Interviewer: An arginine on one helix of the target, a bacterial NIPSNAP domain-containing protein, meets three side chains of the starting nanobody.

Target: MSAEVKTLDELAVGRTVELKIYQVKDGRWSEFLRCWRAVAALRQAAGFCIDFAVADVPGRRFIWAVSTASDFTEENVKYLSGDDRRAANVISDFIERFEIPKVIEIPIAPKNDGRP

Starting nanobody: QVQLQESGGGLVQAGGSLRLSCAVSGSLSNLIYVDWYRQAPGKQRELVASLIYDGSTKYADSVKGRFTITRDNAKNTVYLQMNSLKPEDTAVYYCHAAILFPDRYTSYGFYWGQGTQVTVSS

Co-folded model of the target and the binder:
């Protein structure tokens, strides 16, 4: 089996993660982050895992990812339509634009640093 | 590319009726929810009505019994019927939607209309 075919197999079986790419409005980082922490807490209370969250401050981009062990689409629709999440829609006042792609996690072997 | 366009606002006397429309430039078949918000000058934005994917509806206490949210899938439009209007209903009304894209790269999107003014004179 060629290396190209093995790479395609990884794409076929990789875990789906929902990636979120926000362009934050100029001068609104503090308001955005306050609202984002409320949204993040709601995601966790709904049983989602936050896989990472990073800020590209010079580029005004905030990038984070969520996942779940359950059916992602079903749980996401329940979450997004919930009263508490819709009350947190104020976060959109601080976002210029966003993308929410579903992406496939590519497994990476853990780095062994030898620590106890 | 989904866009929301509100229409149907205007000037009406107290006790009158208006029907707001939120036209969606796409199919409503994957609607997660539609919310109507309103914002009066100097006030915080207020949720007034919701239509959820399972068909359930919710209303703010201040509009219960007077406002009704409905949808017409053939026209890709959600309506807010506003009856027995009061001067305190004066505001800019905004349509907000979340739409699922199950077979696309983007999993869902949030959309806001530009707003339509409702003015209720006494």
């Amino acid at each position: 089996m060629s290396a190209e075919v093995k790479t395609l197999d990884e794409l076929a079986v990789g875990r789906t993660v929902e990636l979120k790419i926000y362009q934050v409005k100029d001068g609104r980082w503090s308001e955005f982050l306050r609202c984002w922490r409320a949204v993040a807490a709601l995601r966790q209370a709904a049983g989602f895992c936050i896989d990472f969250a990073v800020a590209d401050v010079p580029g005004r981009r905030f990038i984070w990812a969520v996942s779940t062990a359950s059916d992602f689409t079903e749980e996401n629709v329940k979450y997004l339509s919930g009263d508490d999440r819709r009350a947190a829609n104020v976060i959109s006042d601080f976002i210029e634009r966003f993308e929410i792609p579903k992406v496939i996690e590519i497994p990476i072997a853990p780095k062994n640093d030898g620590r106890p | 590319q989904v866009q929301l366009q509100e229409s149907g606002g205007g000037l009406v006397q107290a006790g009158g009726s208006l029907r707001l429309s939120c036209a969606v430039s796409g199919s409503l078949s994957n609607l997660i929810y539609v919310d109507w918000y309103r914002q009066a000058p100097g006030k915080q934005r207020e949720l007034v009505a919701s239509l959820i994917y399972d068909g359930s509806t919710k209303y703010a206490d201040s509009v219960k019994g007077r406002f009704t949210i409905t949808r017409d899938n053939a026209k890709n439009t959600v309506y807010l019927q506003m009856n027995s209007l009061k001067p305190e209903d004066t505001a800019v009304y905004y349509c907000h939607a979340a739409i699922l894209f199950p077979d696309r790269y983007t999993s869902y999107g949030f959309y806001w209309g530009q707003g339509t003014q409702v003015t209720v004179s006494s």

What holds them together?

Designer: That arginine, R86, touches the binder's Y33, D35 and S50, while CDR3 runs along a target strand at I100 and K102. Numbering is sequential along each chain. These structures and outcomes are a model's predictions, plausible but unverified by measurement. Each variant is compared with the template, the best design so far.

Interviewer: Which way would the binder mutations Y33G and S107T move binding?

Designer: Downward, in the prediction. Glycine gives up Y33's packing on target L80 and R86 and its hydrogen bond to N89. T107 keeps the backbone pairing with target I100 but loses the bond to E18. Either loss could matter.

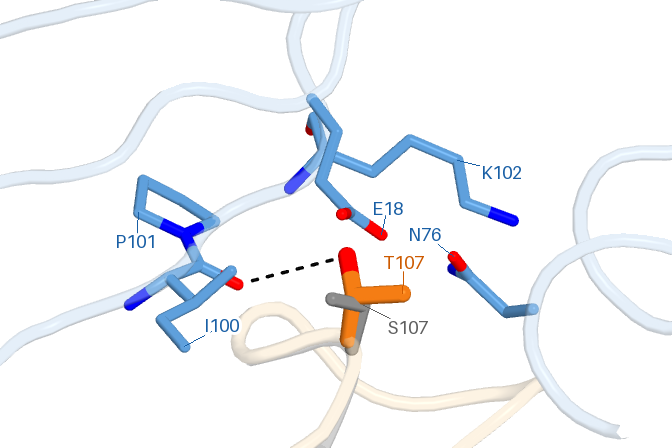
S107T near target E18, I100 and K102, with the old side chain gray, the new one orange and target residues blue. Throughout, dashed lines are the polar contacts of just the one model drawn; the text goes by what most predictions agree on, which may be fewer bonds.

Interviewer: What do Y105I and F110Y do?

Designer: They weaken predicted binding. Y110 stays against target F98 and adds a hydrogen bond to R85, but I105 loses the packing on target P101 and the backbone bond to K102, perhaps loosening the strand pairing.

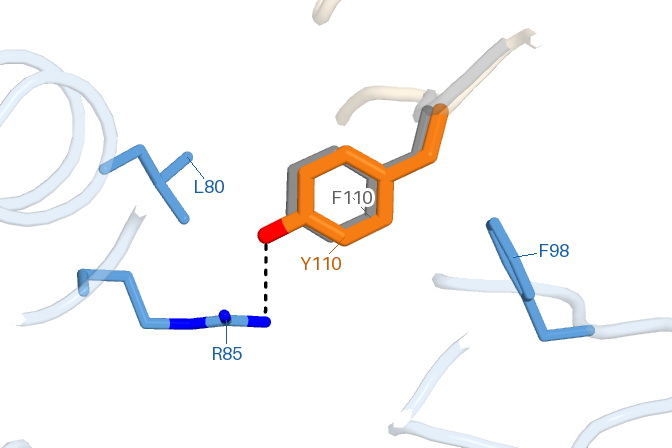
F110Y with target L80, R85 and F98.

Interviewer: Do I52Y and P102F give the target a stronger partner?

Designer: No, a weaker one is predicted. Where isoleucine only grazes target R86, Y52 packs and hydrogen-bonds. However, both F102 and the binder's Y105 lose backbone bonds to target K102, which may outweigh that.

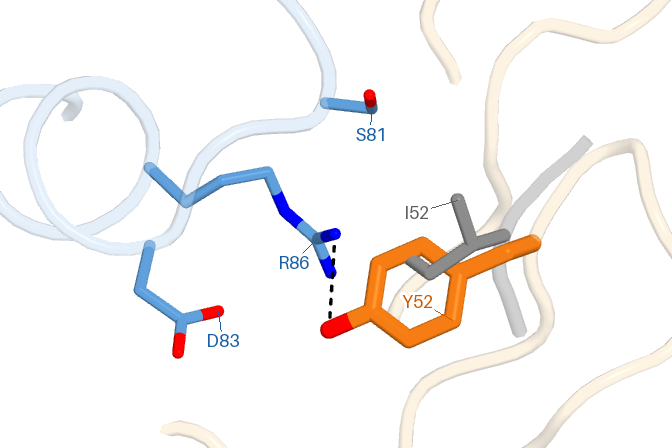
I52Y with target S81, D83 and R86.

Interviewer: What's the likely effect of Y53R and Y108W?

Designer: Likely a gain in binding, and this becomes the template. W108 still packs on target L80 and I100, but hydrogen-bonds to E18 instead of K20. R53 mostly gives up tyrosine's packing on target V77 and S81. That suggests the larger ring at 108 helps, though neither mutation is isolated.

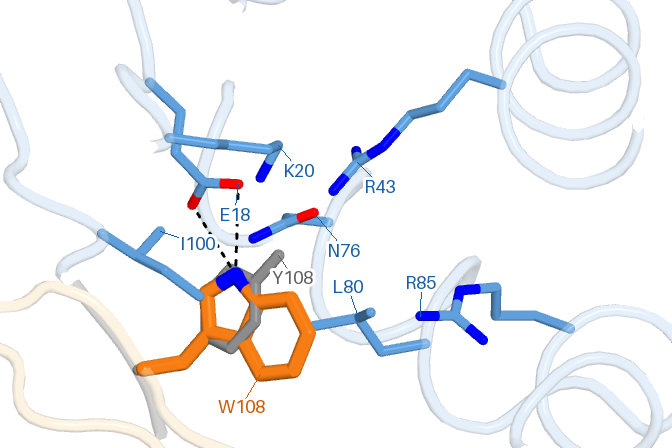
Y108W with target E18, K20, L80 and I100.

Interviewer: In what direction would P102W and Y105N move binding?

Designer: Downward, as modelled. In this template P102 has no stable contact, and tryptophan finds none either. N105 loses tyrosine's packing on target E99 and P101 and its hydrogen bond to E99. Replacing the rigid proline might also unsettle the loop.

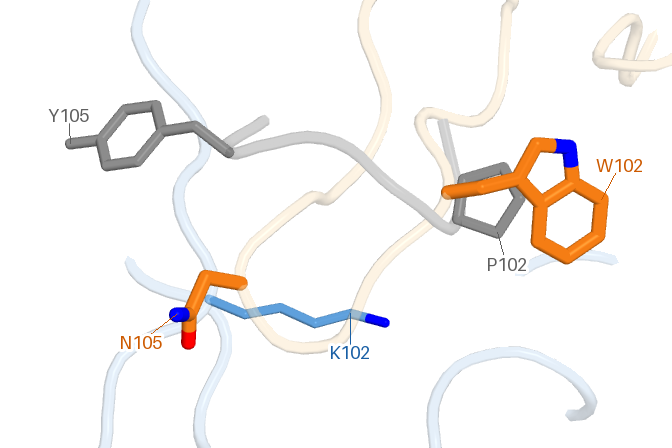
Y105N and P102W near target K102, with the old binder laid onto the new pose.

Interviewer: What do K58R and Y111F do?

Designer: They lower predicted affinity. R58 keeps the salt bridge to target D83 but brings positive charge near R86. F111 loses tyrosine's contact with target F98, and the binder's Y105 lets go of E99. Both conservative swaps could contribute.

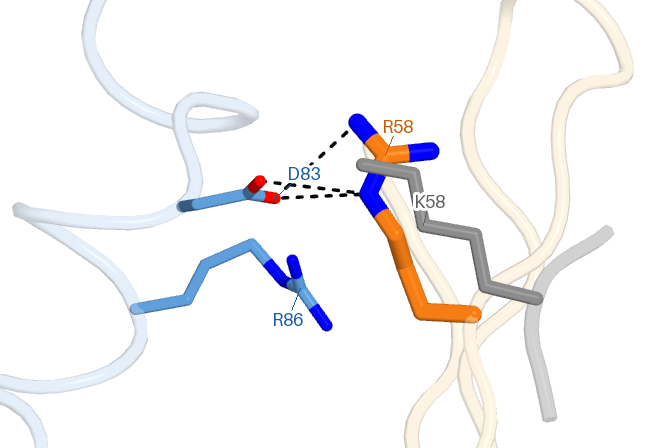
K58R with target D83 and R86.

Interviewer: Does F110W make a stronger partner?

Designer: Yes, a stronger one in the model, and it is carried forward. Phenylalanine packs against target S92, I95, F98 and I100. Tryptophan keeps them all and reaches Y22, probably filling this largely hydrophobic patch better. This mutation comes alone, so it earns the credit.

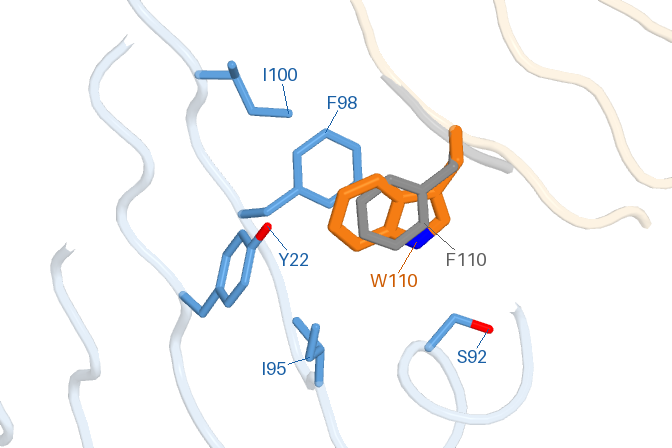
F110W with target Y22, S92, I95, F98 and I100.

Interviewer: What's the likely effect of Y33R and D35E?

Designer: Likely a large loss. R33 gains a salt bridge to target D83, but abandons L80 and N89 and sets a positive charge beside R86. E35 still pairs with R86, while the binder's S50 loses its bond there. Repulsion and the longer acid may both disturb this cluster.

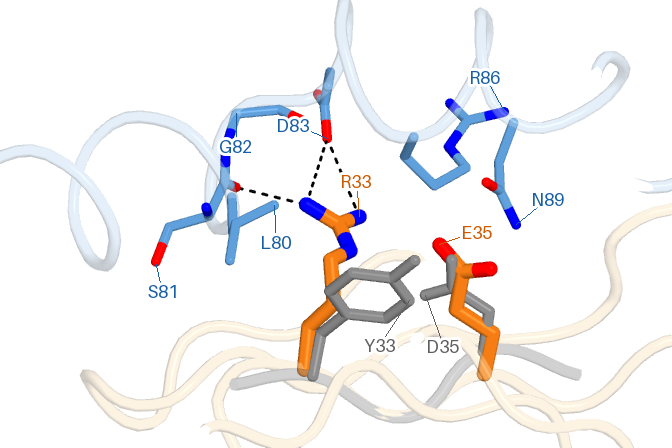
Y33R and D35E with target L80, D83, R86 and N89.

Interviewer: Which way would Y105L move binding?

Designer: Neither way; predicted binding stays put, and so does the template. Leucine loses the packing on target P101 but keeps the backbone bond to K102, so the ring seems dispensable here.

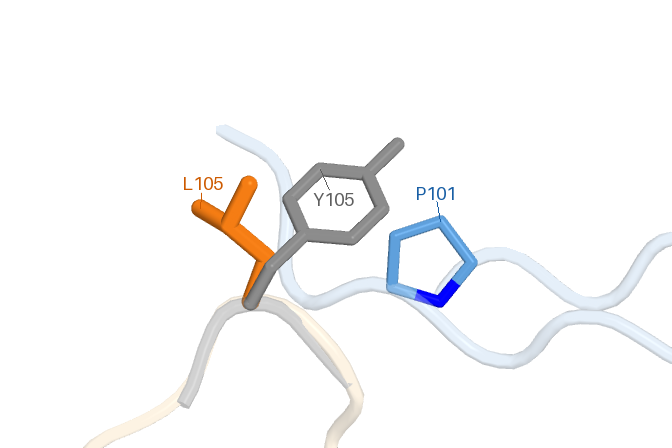
Y105L with target P101.

Interviewer: What does L100Y do?

Designer: Nothing notable; computed binding holds steady, and leucine stays. Both side chains rest on target T73 and V77. The binder's F101 and P102 gain backbone bonds to target K102, without evident benefit.

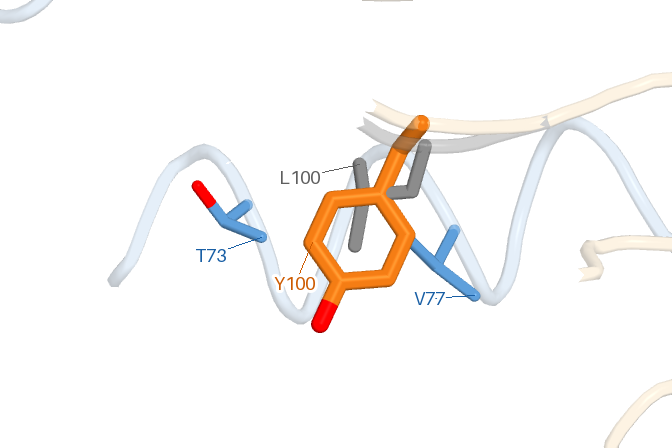
L100Y with target T73 and V77.

Interviewer: Does S50R give the target a stronger partner?

Designer: No, it is expected to be weaker. Serine hydrogen-bonds to target R86, whereas arginine only brushes D83 and R86. A long, positive side chain is presumably a poor neighbour for the target's arginine.

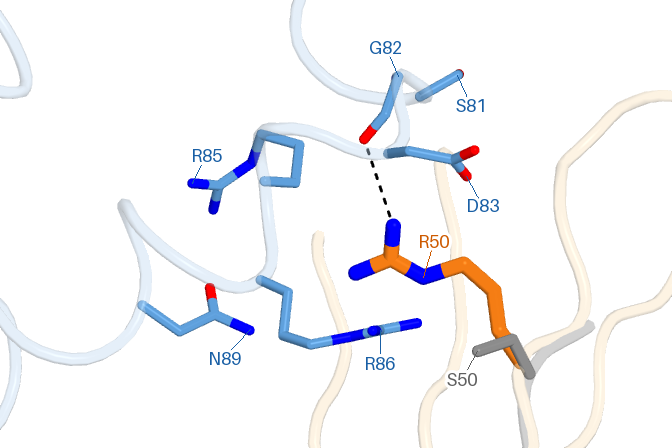
S50R with target D83, R85 and R86.

Interviewer: What's the likely effect of W108Y and W110V?

Designer: Likely a steep loss. Y108 still packs on target L80 and I100, and hydrogen-bonds to K20 and R43 instead of E18. V110 retains only F98 from tryptophan's broad patch. Emptying that patch is a plausible cause, though the two effects cannot be separated.

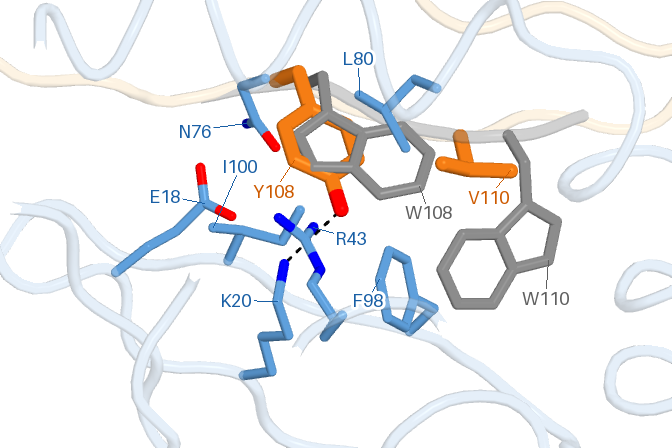
W108Y and W110V with target E18, K20, R43, L80, F98 and I100.

Interviewer: In what direction would S50E and R53K move binding?

Designer: Downward, the model says. E50 replaces serine's hydrogen bond to target R86 with a salt bridge, but also approaches the negative D83, which may cancel the benefit. K53, like arginine, hardly reaches target V77.

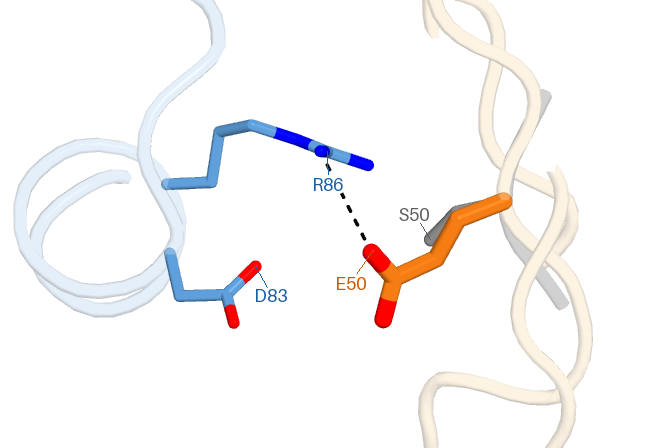
S50E with target D83 and R86.

Interviewer: What does F101R do?

Designer: Predicted binding holds steady, and the template stands. Phenylalanine only skims target K102, and arginine makes no lasting contact, so this side chain appears to contribute little.

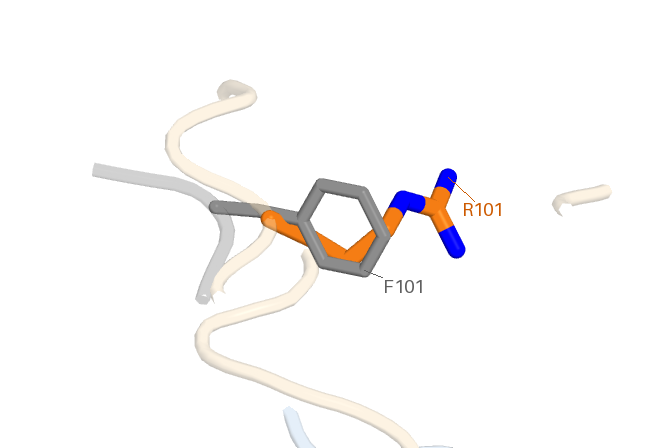
F101R, with no target residue close enough to be drawn.

Interviewer: Do S50T and R53F make a stronger partner?

Designer: Yes, by prediction, and both enter the template. T50 keeps the hydrogen bond to target R86 and adds packing. F53 restores the ring contact with target V77 and S81 that arginine lacks, and the binder's I52 settles against S81 and R86. A snugger CDR2 probably explains it, with the credit unassigned.

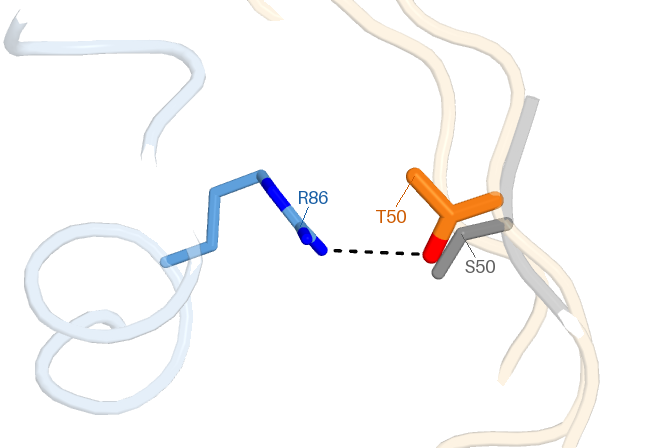
S50T with target R86.

Interviewer: What's the likely effect of L100Y and T106V?

Designer: Likely no real change, so neither is kept. Y100 again covers target T73 and V77, as leucine does. V106, like threonine, lies at the fringe of target I100, P101 and K102.

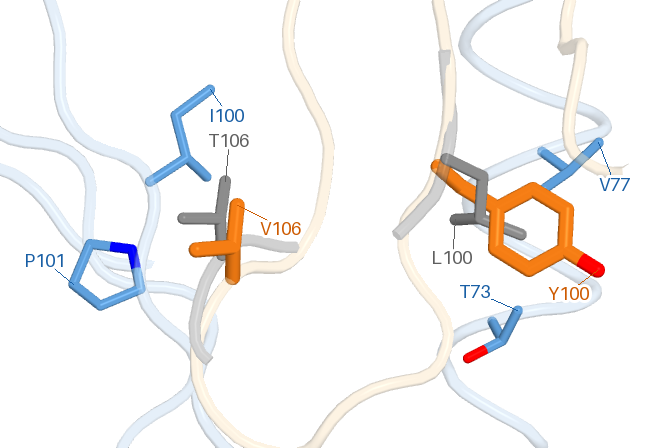
L100Y and T106V with target T73, V77, I100 and P101.

Interviewer: Which way would D35N and Y105D move binding?

Designer: Sharply downward in the prediction, and the model cannot place this variant reliably, so its contacts are unknown. In the template, D35 forms a salt bridge with target R86 and Y105's backbone bonds to K102. Neutral asparagine cannot make that bridge, but D105 could also be responsible.

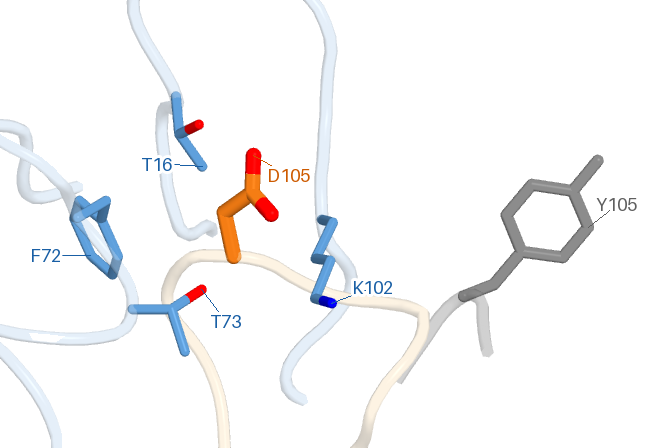
Y105D near target T16, F72, T73 and K102, with the variant laid onto the earlier design's pose.

Interviewer: Which design comes out best overall?

Designer: The one carrying S50T, Y53F (by way of arginine), Y108W and F110W. It is predicted to bind far better than the start, with a confidently modelled interface.

Final nanobody: QVQLQESGGGLVQAGGSLRLSCAVSGSLSNLIYVDWYRQAPGKQRELVATLIFDGSTKYADSVKGRFTITRDNAKNTVYLQMNSLKPEDTAVYYCHAAILFPDRYTSWGWYWGQGTQVTVSS

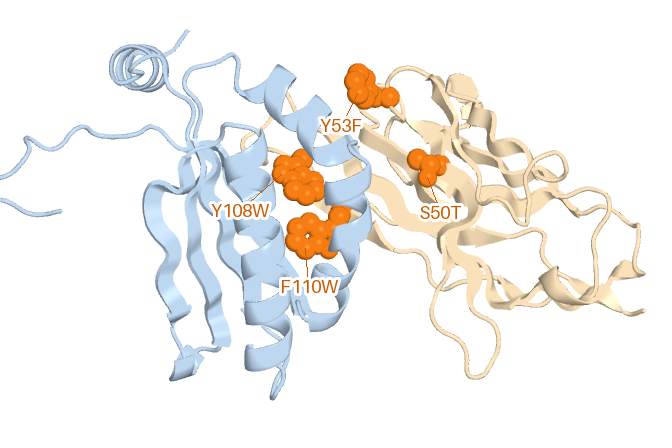
The final complex, target pale blue and binder pale orange, with side chains that differ from the start as orange spheres.

Interviewer: What does this target want from a binder?

Designer: The predictions favor large aromatics in CDR3: most clearly W110 over target Y22, I95, F98 and I100, and probably W108 between E18 and L80. The binder's backbone at 105 and 107 pairs with target K102 and I100, and side chains at 100, 101 and 105 allow some variation.

Around target R86, they favor the binder's Y33, acidic D35 and a small hydroxyl residue at 50, with F53 against target V77 and S81. The binder's K58 and R45 retain salt bridges to target D83 and D93.

They disfavor extra positive charge near R86, long charged residues at 50, a small side chain at 110 and disrupted strand pairing, although much of that evidence comes from paired mutations.